Side-chain replacements in a nanobody against a PF06114 domain protein

The target was a PF06114 domain protein from Selenomonadaceae, possibly a single domain of a longer chain.

Target sequence: MDIREIVSTLVAKYNTRNPFEIAEYRNIEIIHNELKSVLGYYTKYHRVQSIILNSDLPEHLESFVCAHELGHAICHPDINVQWLCEGTFYSKGKFERQANIFAVELLLPDDLLRVYPECTVYQLARSAGVPEEFVELKSV

Starting nanobody (VHH): QLQLVESGGGLVQAGGSMRLSCAASGSISFYEMGWHRQAPGKQRELVAAIIYDLTKYDDSVKGRFTISRDNTKNTVYLQMNSLKVEDTAVYYCARGALSENAKTYWGQGTQVTVSS

Predicted structure:
């Protein structure tokens, strides 16, 4: 599965990198709920796809968590998954890694790195809301 | 279909200030927004761009122009200070594409004329 190409195709089709707009165009509901220790999760129930975001999410993380759950909705729609506890973005196997790659490629495209050469990749990630532990996913 | 509408242009004396606004019909939060200008007989050139909280400027306007955005109003601004006759151009708002597969949207432009 080529995640970078999936992201490129979505951006071209919908002409947006906004994960909330992509979810809307794909008829994926976004719901803000109180969650205990998870930042968000994706679920598919009776053919309705939903992204549930923790209502207590720090504002600077909302875009990344939404993009991560959108990665599940797009790349593995029949898998129900959830994030680990607050402030931790651990990948648990292939599907979590794929969703993290999806979010990074959506929010931190290679063209951004080229157009802002005066910025470090970490400054760009911070501005885009991408946690620094996932910056290495841009290894190419 | 996204629409971009520029306003705030006009005539100003050299050394003066002017603020351009660009209202977008859709969200700008995740996009590179920019101001370009085209002087008579010249190619359209980037003046300033902003994505997230990152900005960049053409060398000719650094320290004089400031790009900013208000995502809640879907509006981008260009504050132009210490204007020079050389800044005379049509100024265009753009929503830039960060990939070859994405489309750039352009406004209709607003004239800025700086008189000596």
């Amino acid at each position: 599965m080529d995640i970078r190409e999936i992201v490129s195709t979505l951006v071209a089709k919908y002409n947006t990198r906004n994960p909330f707009e992509i979810a809307e165009y794909r008829n994926i509901e976004i719901i803000h709920n109180e969650l205990k220790s998870v930042l968000g999760y994706y679920t598919k129930y009776h053919r309705v796809q939903s992204i549930i975001l923790n209502s207590d999410l720090p504002e600077h993380l909302e875009s990344f968590v939404c993009a991560h759950e959108l990665g599940h909705a797009i790349c593995h729609p029949d898998i129900n998954v959830q994030w680990l506890c607050e402030g931790t973005f651990y990948s648990k196997g292939k599907f979590e890694r794929q969703a993290n790659i999806f979010a990074v490629e959506l929010l931190l495209p290679d063209d951004l790195l080229r157009v802002y050469p005066e910025c470090t990749v970490y400054q760009l990630a911070r501005s885009a809301g991408v946690p620094e532990e996932f910056v290495e996913l841009k290894s190419v | 279909q996204l629409q971009l509408v520029e306003s705030g242009g006009g005539l100003v004396q050299a050394g003066g200030s002017m603020r351009l606004s660009c209202a977008a019909s859709g969200s700008i939060s995740f996009y590179e927004m920019g101001w370009h200008r085209q002087a008579p007989g010249k190619q359209r050139e980037l003046v300033a761009a902003i994505i997230y909280d990152l900005t960049k400027y053409d060398d000719s306007v650094k320290g004089r122009f400031t790009i900013s955005r208000d995502n809640t109003k879907n509006t981008v601004y260009l504050q132009m200070n210490s204007l020079k006759v050389e800044d005379t151009a049509v100024y265009y708002c753009a929503r830039g594409a960060l990939s070859e597969n994405a489309k750039t949207y352009w406004g209709q432009g607003t004239q800025v004329t700086v008189s000596s």

The site comprised target residues V11, A12, P19, E21, S63, L107, D111, L112, V115, L124, S127 and A128 in helices, and N15, T16, R17, N18, P109, Y116 and C119 in loops. Numbering ran sequentially along each chain, not by an antibody scheme. All structures and binding effects were computed rather than measured. Each mutant was built from and compared with the reference, the best design up to that point.

1. Engineered into the reference, F to V at position 30 (CDR1) and L to D at position 98 (CDR3) greatly loosened predicted binding. F30 had rested against target N18, P19, F20, S63 and L107, and L98 against target P109. The mutant could not be placed reliably. Lost nonpolar contact was a plausible cause at either position.

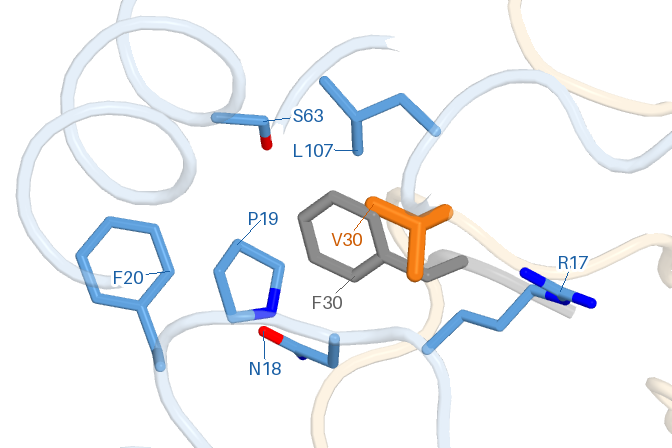
F to V at position 30 near target P19, F20 and L107, with the old side chain gray, the new one orange and target residues blue. Here and below, any dashes link polar atoms that lie close in one sampled model; the text goes by what most predictions agree on, which may be fewer bonds.

2. Under Y to I at position 52 (CDR2), predicted affinity moved sharply downward. Y52 had covered target S127 and A128 and hydrogen-bonded to the backbone of target L107. No dependable pose emerged, but the shorter, branched isoleucine probably could not stand in for a flat ring.

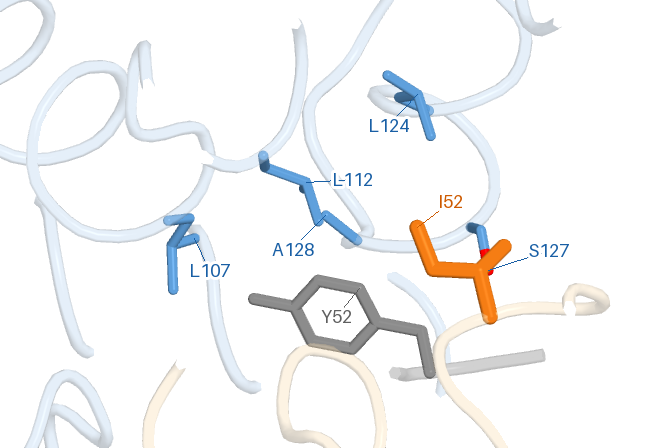
Y to I at position 52, with target L107, S127 and A128.

3. For F to V at position 30 with L to G at position 98, the computed call was worse. The complex was uncertain. Both replacements trimmed side chains that had lain against the target, F30 around target P19 and L107, and L98 at target P109. Their effects could not be separated.

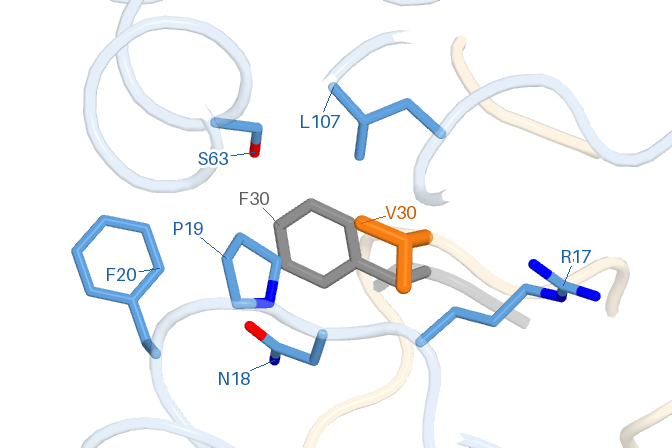
F to V at position 30, with target N18, P19, S63 and L107.

4. For I to R at position 51 (CDR2), the predicted outcome was a loss of affinity. I51 had sat against target L112 and Y116. Arginine gave no trustworthy placement, and its long, charged side chain presumably suited this largely nonpolar patch poorly.

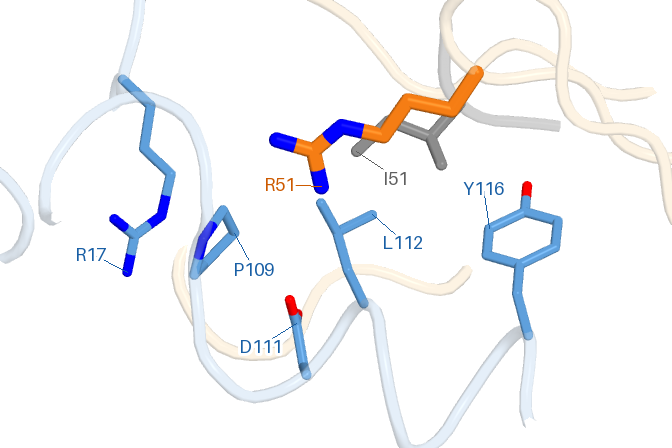
I to R at position 51, with target D111, L112 and Y116.

5. Once Y to L at position 31 (CDR1) was introduced, the nanobody was predicted to bind neither more tightly nor more weakly. Y31 had hydrogen-bonded to target T16 and E21, whereas leucine only grazed T16. Those bonds apparently added little, perhaps because water could satisfy the same groups. The reference kept Y31.

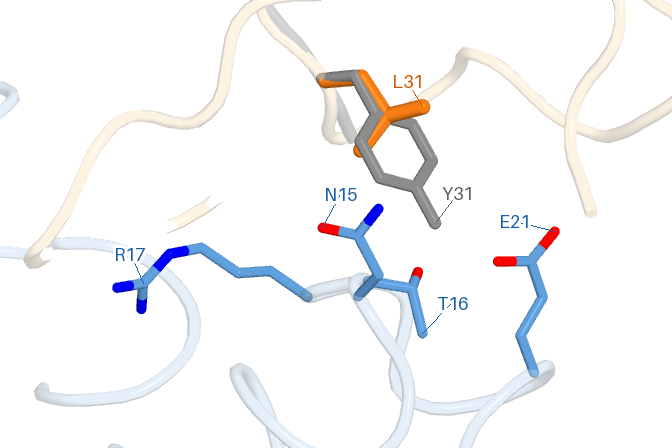
Y to L at position 31, with target T16 and E21.

6. Built into the reference, K to P at position 56 (CDR2) loosened modelled binding severely. K56 had lain along target Y116 and hydrogen-bonded to the backbone of target V115. The mutant's position was unresolved. Proline lacks both lysine's reach and a hydrogen-bond donor, and it may also have distorted the nanobody's backbone.

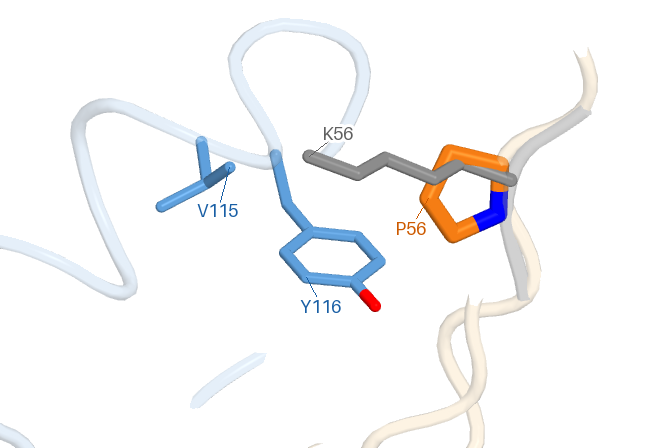
K to P at position 56, laid onto the reference pose beside target V115 and Y116.

7. Under I to F at position 51 and T to V at position 55, both in CDR2, expected affinity fell steeply. I51 had contacted target L112 and Y116, while T55 only brushed Y116. Without a reliable pose, crowding by the new ring and loss of the threonine hydroxyl both remained possible causes.

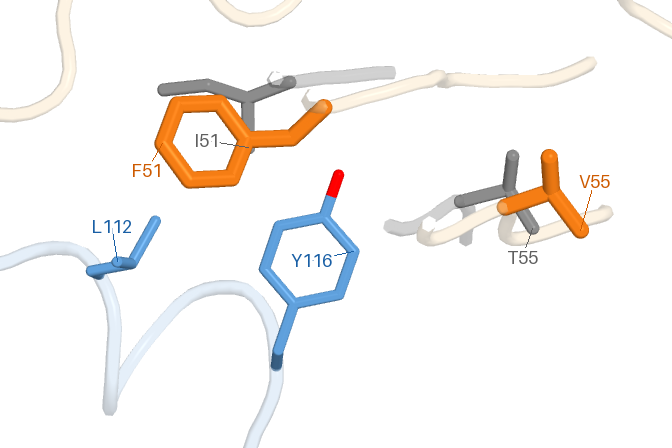
I to F at position 51 and T to V at position 55, with target L112 and Y116.

8. For D to G at position 53 (CDR2), the prediction came out worse. D53 had hydrogen-bonded to target S127. No clear complex was obtained, but glycine removed the bonding side chain and may have made the loop floppier.

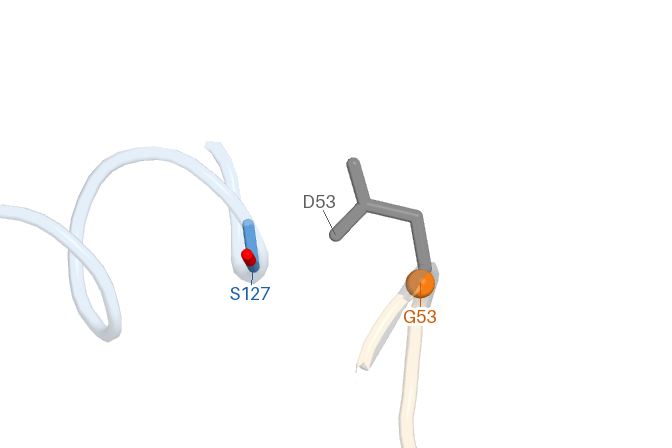
D to G at position 53, with target S127.

9. For Y to F at position 52 with S to G at position 99 (CDR3), the predicted outcome was a large gain of affinity. F52 still covered target S127 and A128 but lost the hydrogen bond to target L107. G99 kept the backbone bond to target D111. Elsewhere, binder E32 settled against target Y116, and binder A97 gained contact with target N15 and a backbone bond to target R17. Binder L98 left target P109, and binder Y105 lost its bond to target N15. Glycine may have let CDR3 reseat, though neither replacement was tested alone. This mutant became the reference.

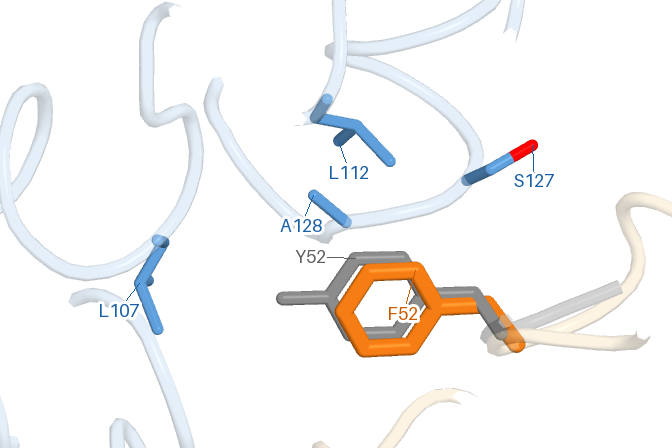
Y to F at position 52, with target L107, S127 and A128.

10. Once S to A at position 29 (CDR1) and F to P at position 52 were introduced, the nanobody became a much weaker predicted binder. S29 had scarcely reached target N18, whereas F52 had covered target S127 and A128. Losing the ring seemed the likelier cause, but the replacements were paired and the pose was uncertain.

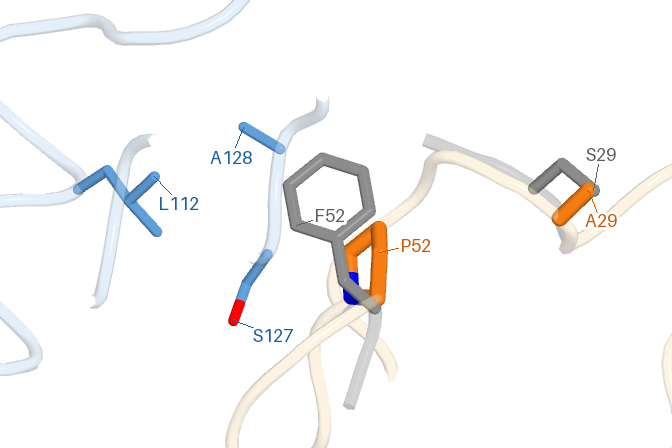
F to P at position 52 and S to A at position 29, laid onto the reference pose beside target L112, S127 and A128.

11. Engineered into the reference, K to L at position 56 greatly weakened computed binding. No convincing pose was found. Leucine offered nonpolar surface for target Y116 but could not replace lysine's hydrogen bond to the target V115 backbone. Together with the proline result, this suggested that lysine's length and amino group mattered.

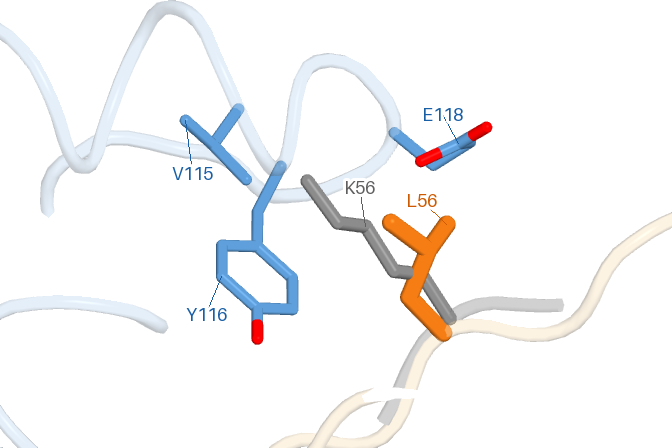
K to L at position 56, with target V115, Y116 and E118.

12. Under E to Y at position 32 (CDR1) and G to H at position 99, modelled affinity dropped sharply. E32 had touched and hydrogen-bonded to target Y116, and the G99 backbone had bonded to target D111. Both replacements added bulk, and with no reliable placement the contacts could not show which was responsible.

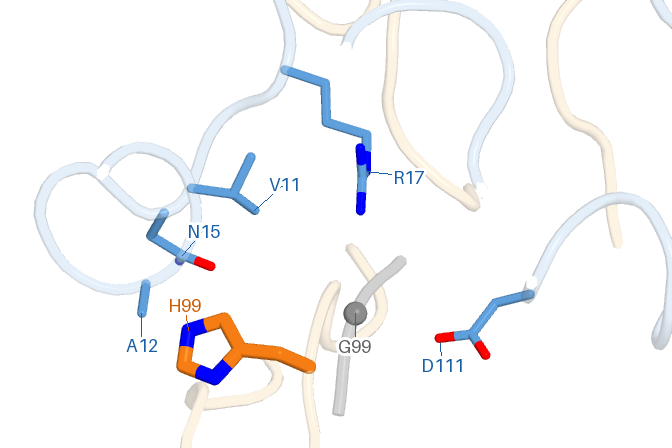
G to H at position 99, with target N15, R17 and D111.

13. For E to Y at position 32 alone, the computed call was better. Y32 exchanged the glutamate's contacts with target Y116 for packing against target V115, a nonpolar partner suited to a ring. Binder L54 gained a backbone bond to target Y116 and contact with target L124, and binder Y31 leaned on target E21. Binder A97 lost its bond to target R17. This mutant became the reference, and it implicated H99 in the previous loss, perhaps through crowding.

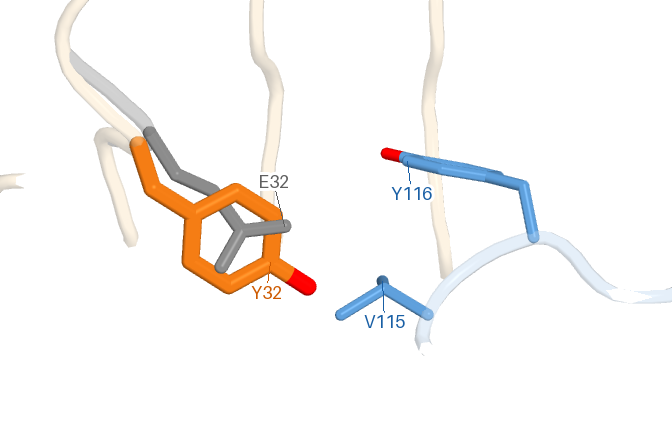
E to Y at position 32, with target V115 and Y116.

14. For R to D at position 95 (CDR3), the prediction was a large loss of affinity. R95 had only skimmed target N15 in the reference, and the mutant had no dependable pose, so the contacts did not explain the result. Reversing the charge may have disturbed the loop's shape.

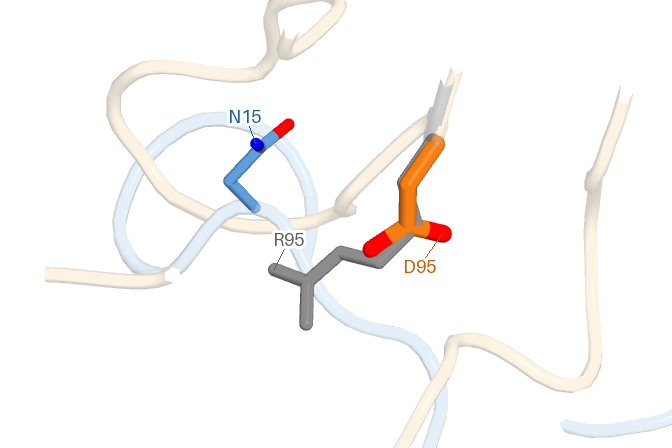
R to D at position 95, laid onto the reference pose beside target N15.

15. Once A to V at position 97 (CDR3) was introduced, the nanobody became a tighter predicted binder. A97 had rested on target T16, while valine spanned target N15, T16 and R17. Its compact branch probably filled space against the carbon portions of this polar loop. V97 was carried into the reference.

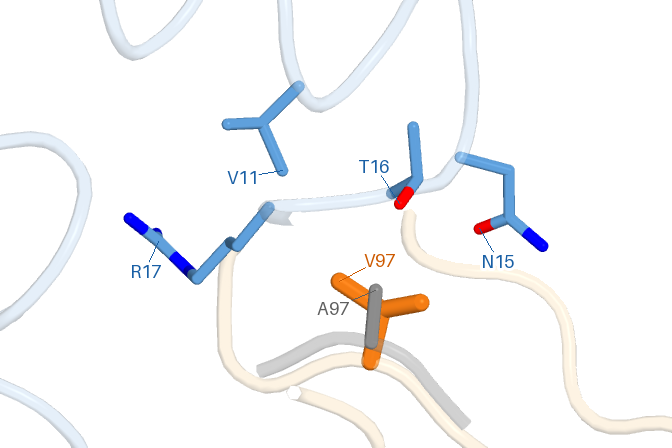
A to V at position 97, with target N15, T16 and R17.

16. Built into the reference, F to Y at position 52 and K to P at position 103 (CDR3) roughly preserved predicted binding. Y52 stayed on target S127 and A128, regained the bond to the target L107 backbone and touched target L112. P103 lost the backbone bond to target N15, although binder T104 formed a hydrogen bond there. Binder D53 gained packing against target S127, but binder F30 and V97 drew away from target R17, and binder Y32 from target V115. Gains and losses appeared to cancel, and neither replacement was kept.

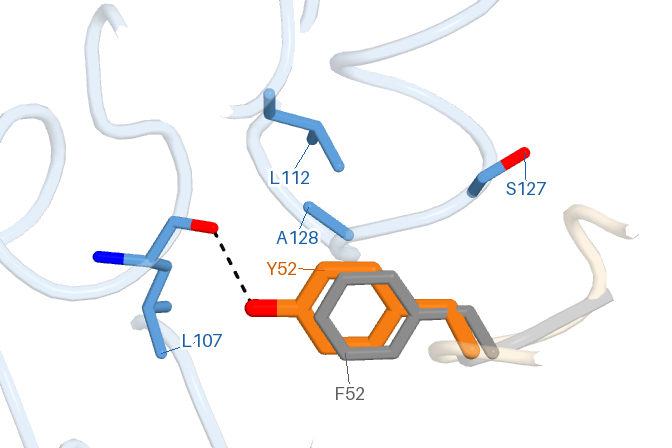
F to Y at position 52, with target L107, L112, S127 and A128.

17. Under V to Q at position 97, expected affinity moved downward. Glutamine kept contact with target N15 but not T16 or R17. Binder L98 and K103 lost their backbone bonds to target R17 and N15, respectively, and binder Y32 left target V115. A new salt bridge from binder K56 to target E118 and packing of binder D53 against target S127 did not compensate. The longer polar side chain probably unseated CDR3, and V97 was retained.

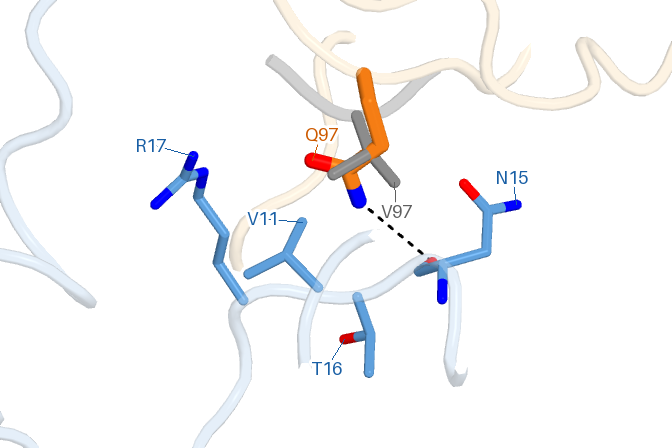
V to Q at position 97, with target N15, T16 and R17.

The best design was mutant 15, which had a confidently modelled interface and was predicted to bind far better than the start. It carried E to Y at position 32, Y to F at position 52, A to V at position 97 and S to G at position 99.

Final sequence: QLQLVESGGGLVQAGGSMRLSCAASGSISFYYMGWHRQAPGKQRELVAAIIFDLTKYDDSVKGRFTISRDNTKNTVYLQMNSLKVEDTAVYYCARGVLGENAKTYWGQGTQVTVSS

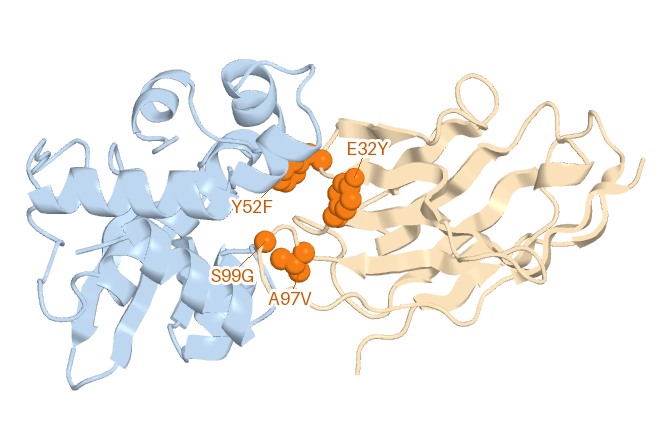
The final complex, with the target pale blue, the binder pale orange and side chains differing from the start as orange spheres.

In CDR2, the predictions favored an aromatic ring at binder position 52 over target S127 and A128, and I51 against target Y116, where the untested binder L54 also lay. They also favored hydrogen-bonding side chains at binder D53 and K56, facing target S127 and the V115 backbone. In CDR1, they favored Y32 against target V115. Binder F30 and L98 made broad contacts but were only replaced together, while binder position 31 tolerated leucine. In CDR3, compact residues fared best: V97 against target N15 to R17, and G99, adopted alongside F52, beside target D111. The predictions argued against losing the ring at binder position 52, shrinking 30 and 98 together, or placing arginine at 51, glycine at 53, proline or leucine at 56, aspartate at 95, glutamine at 97 or histidine at 99.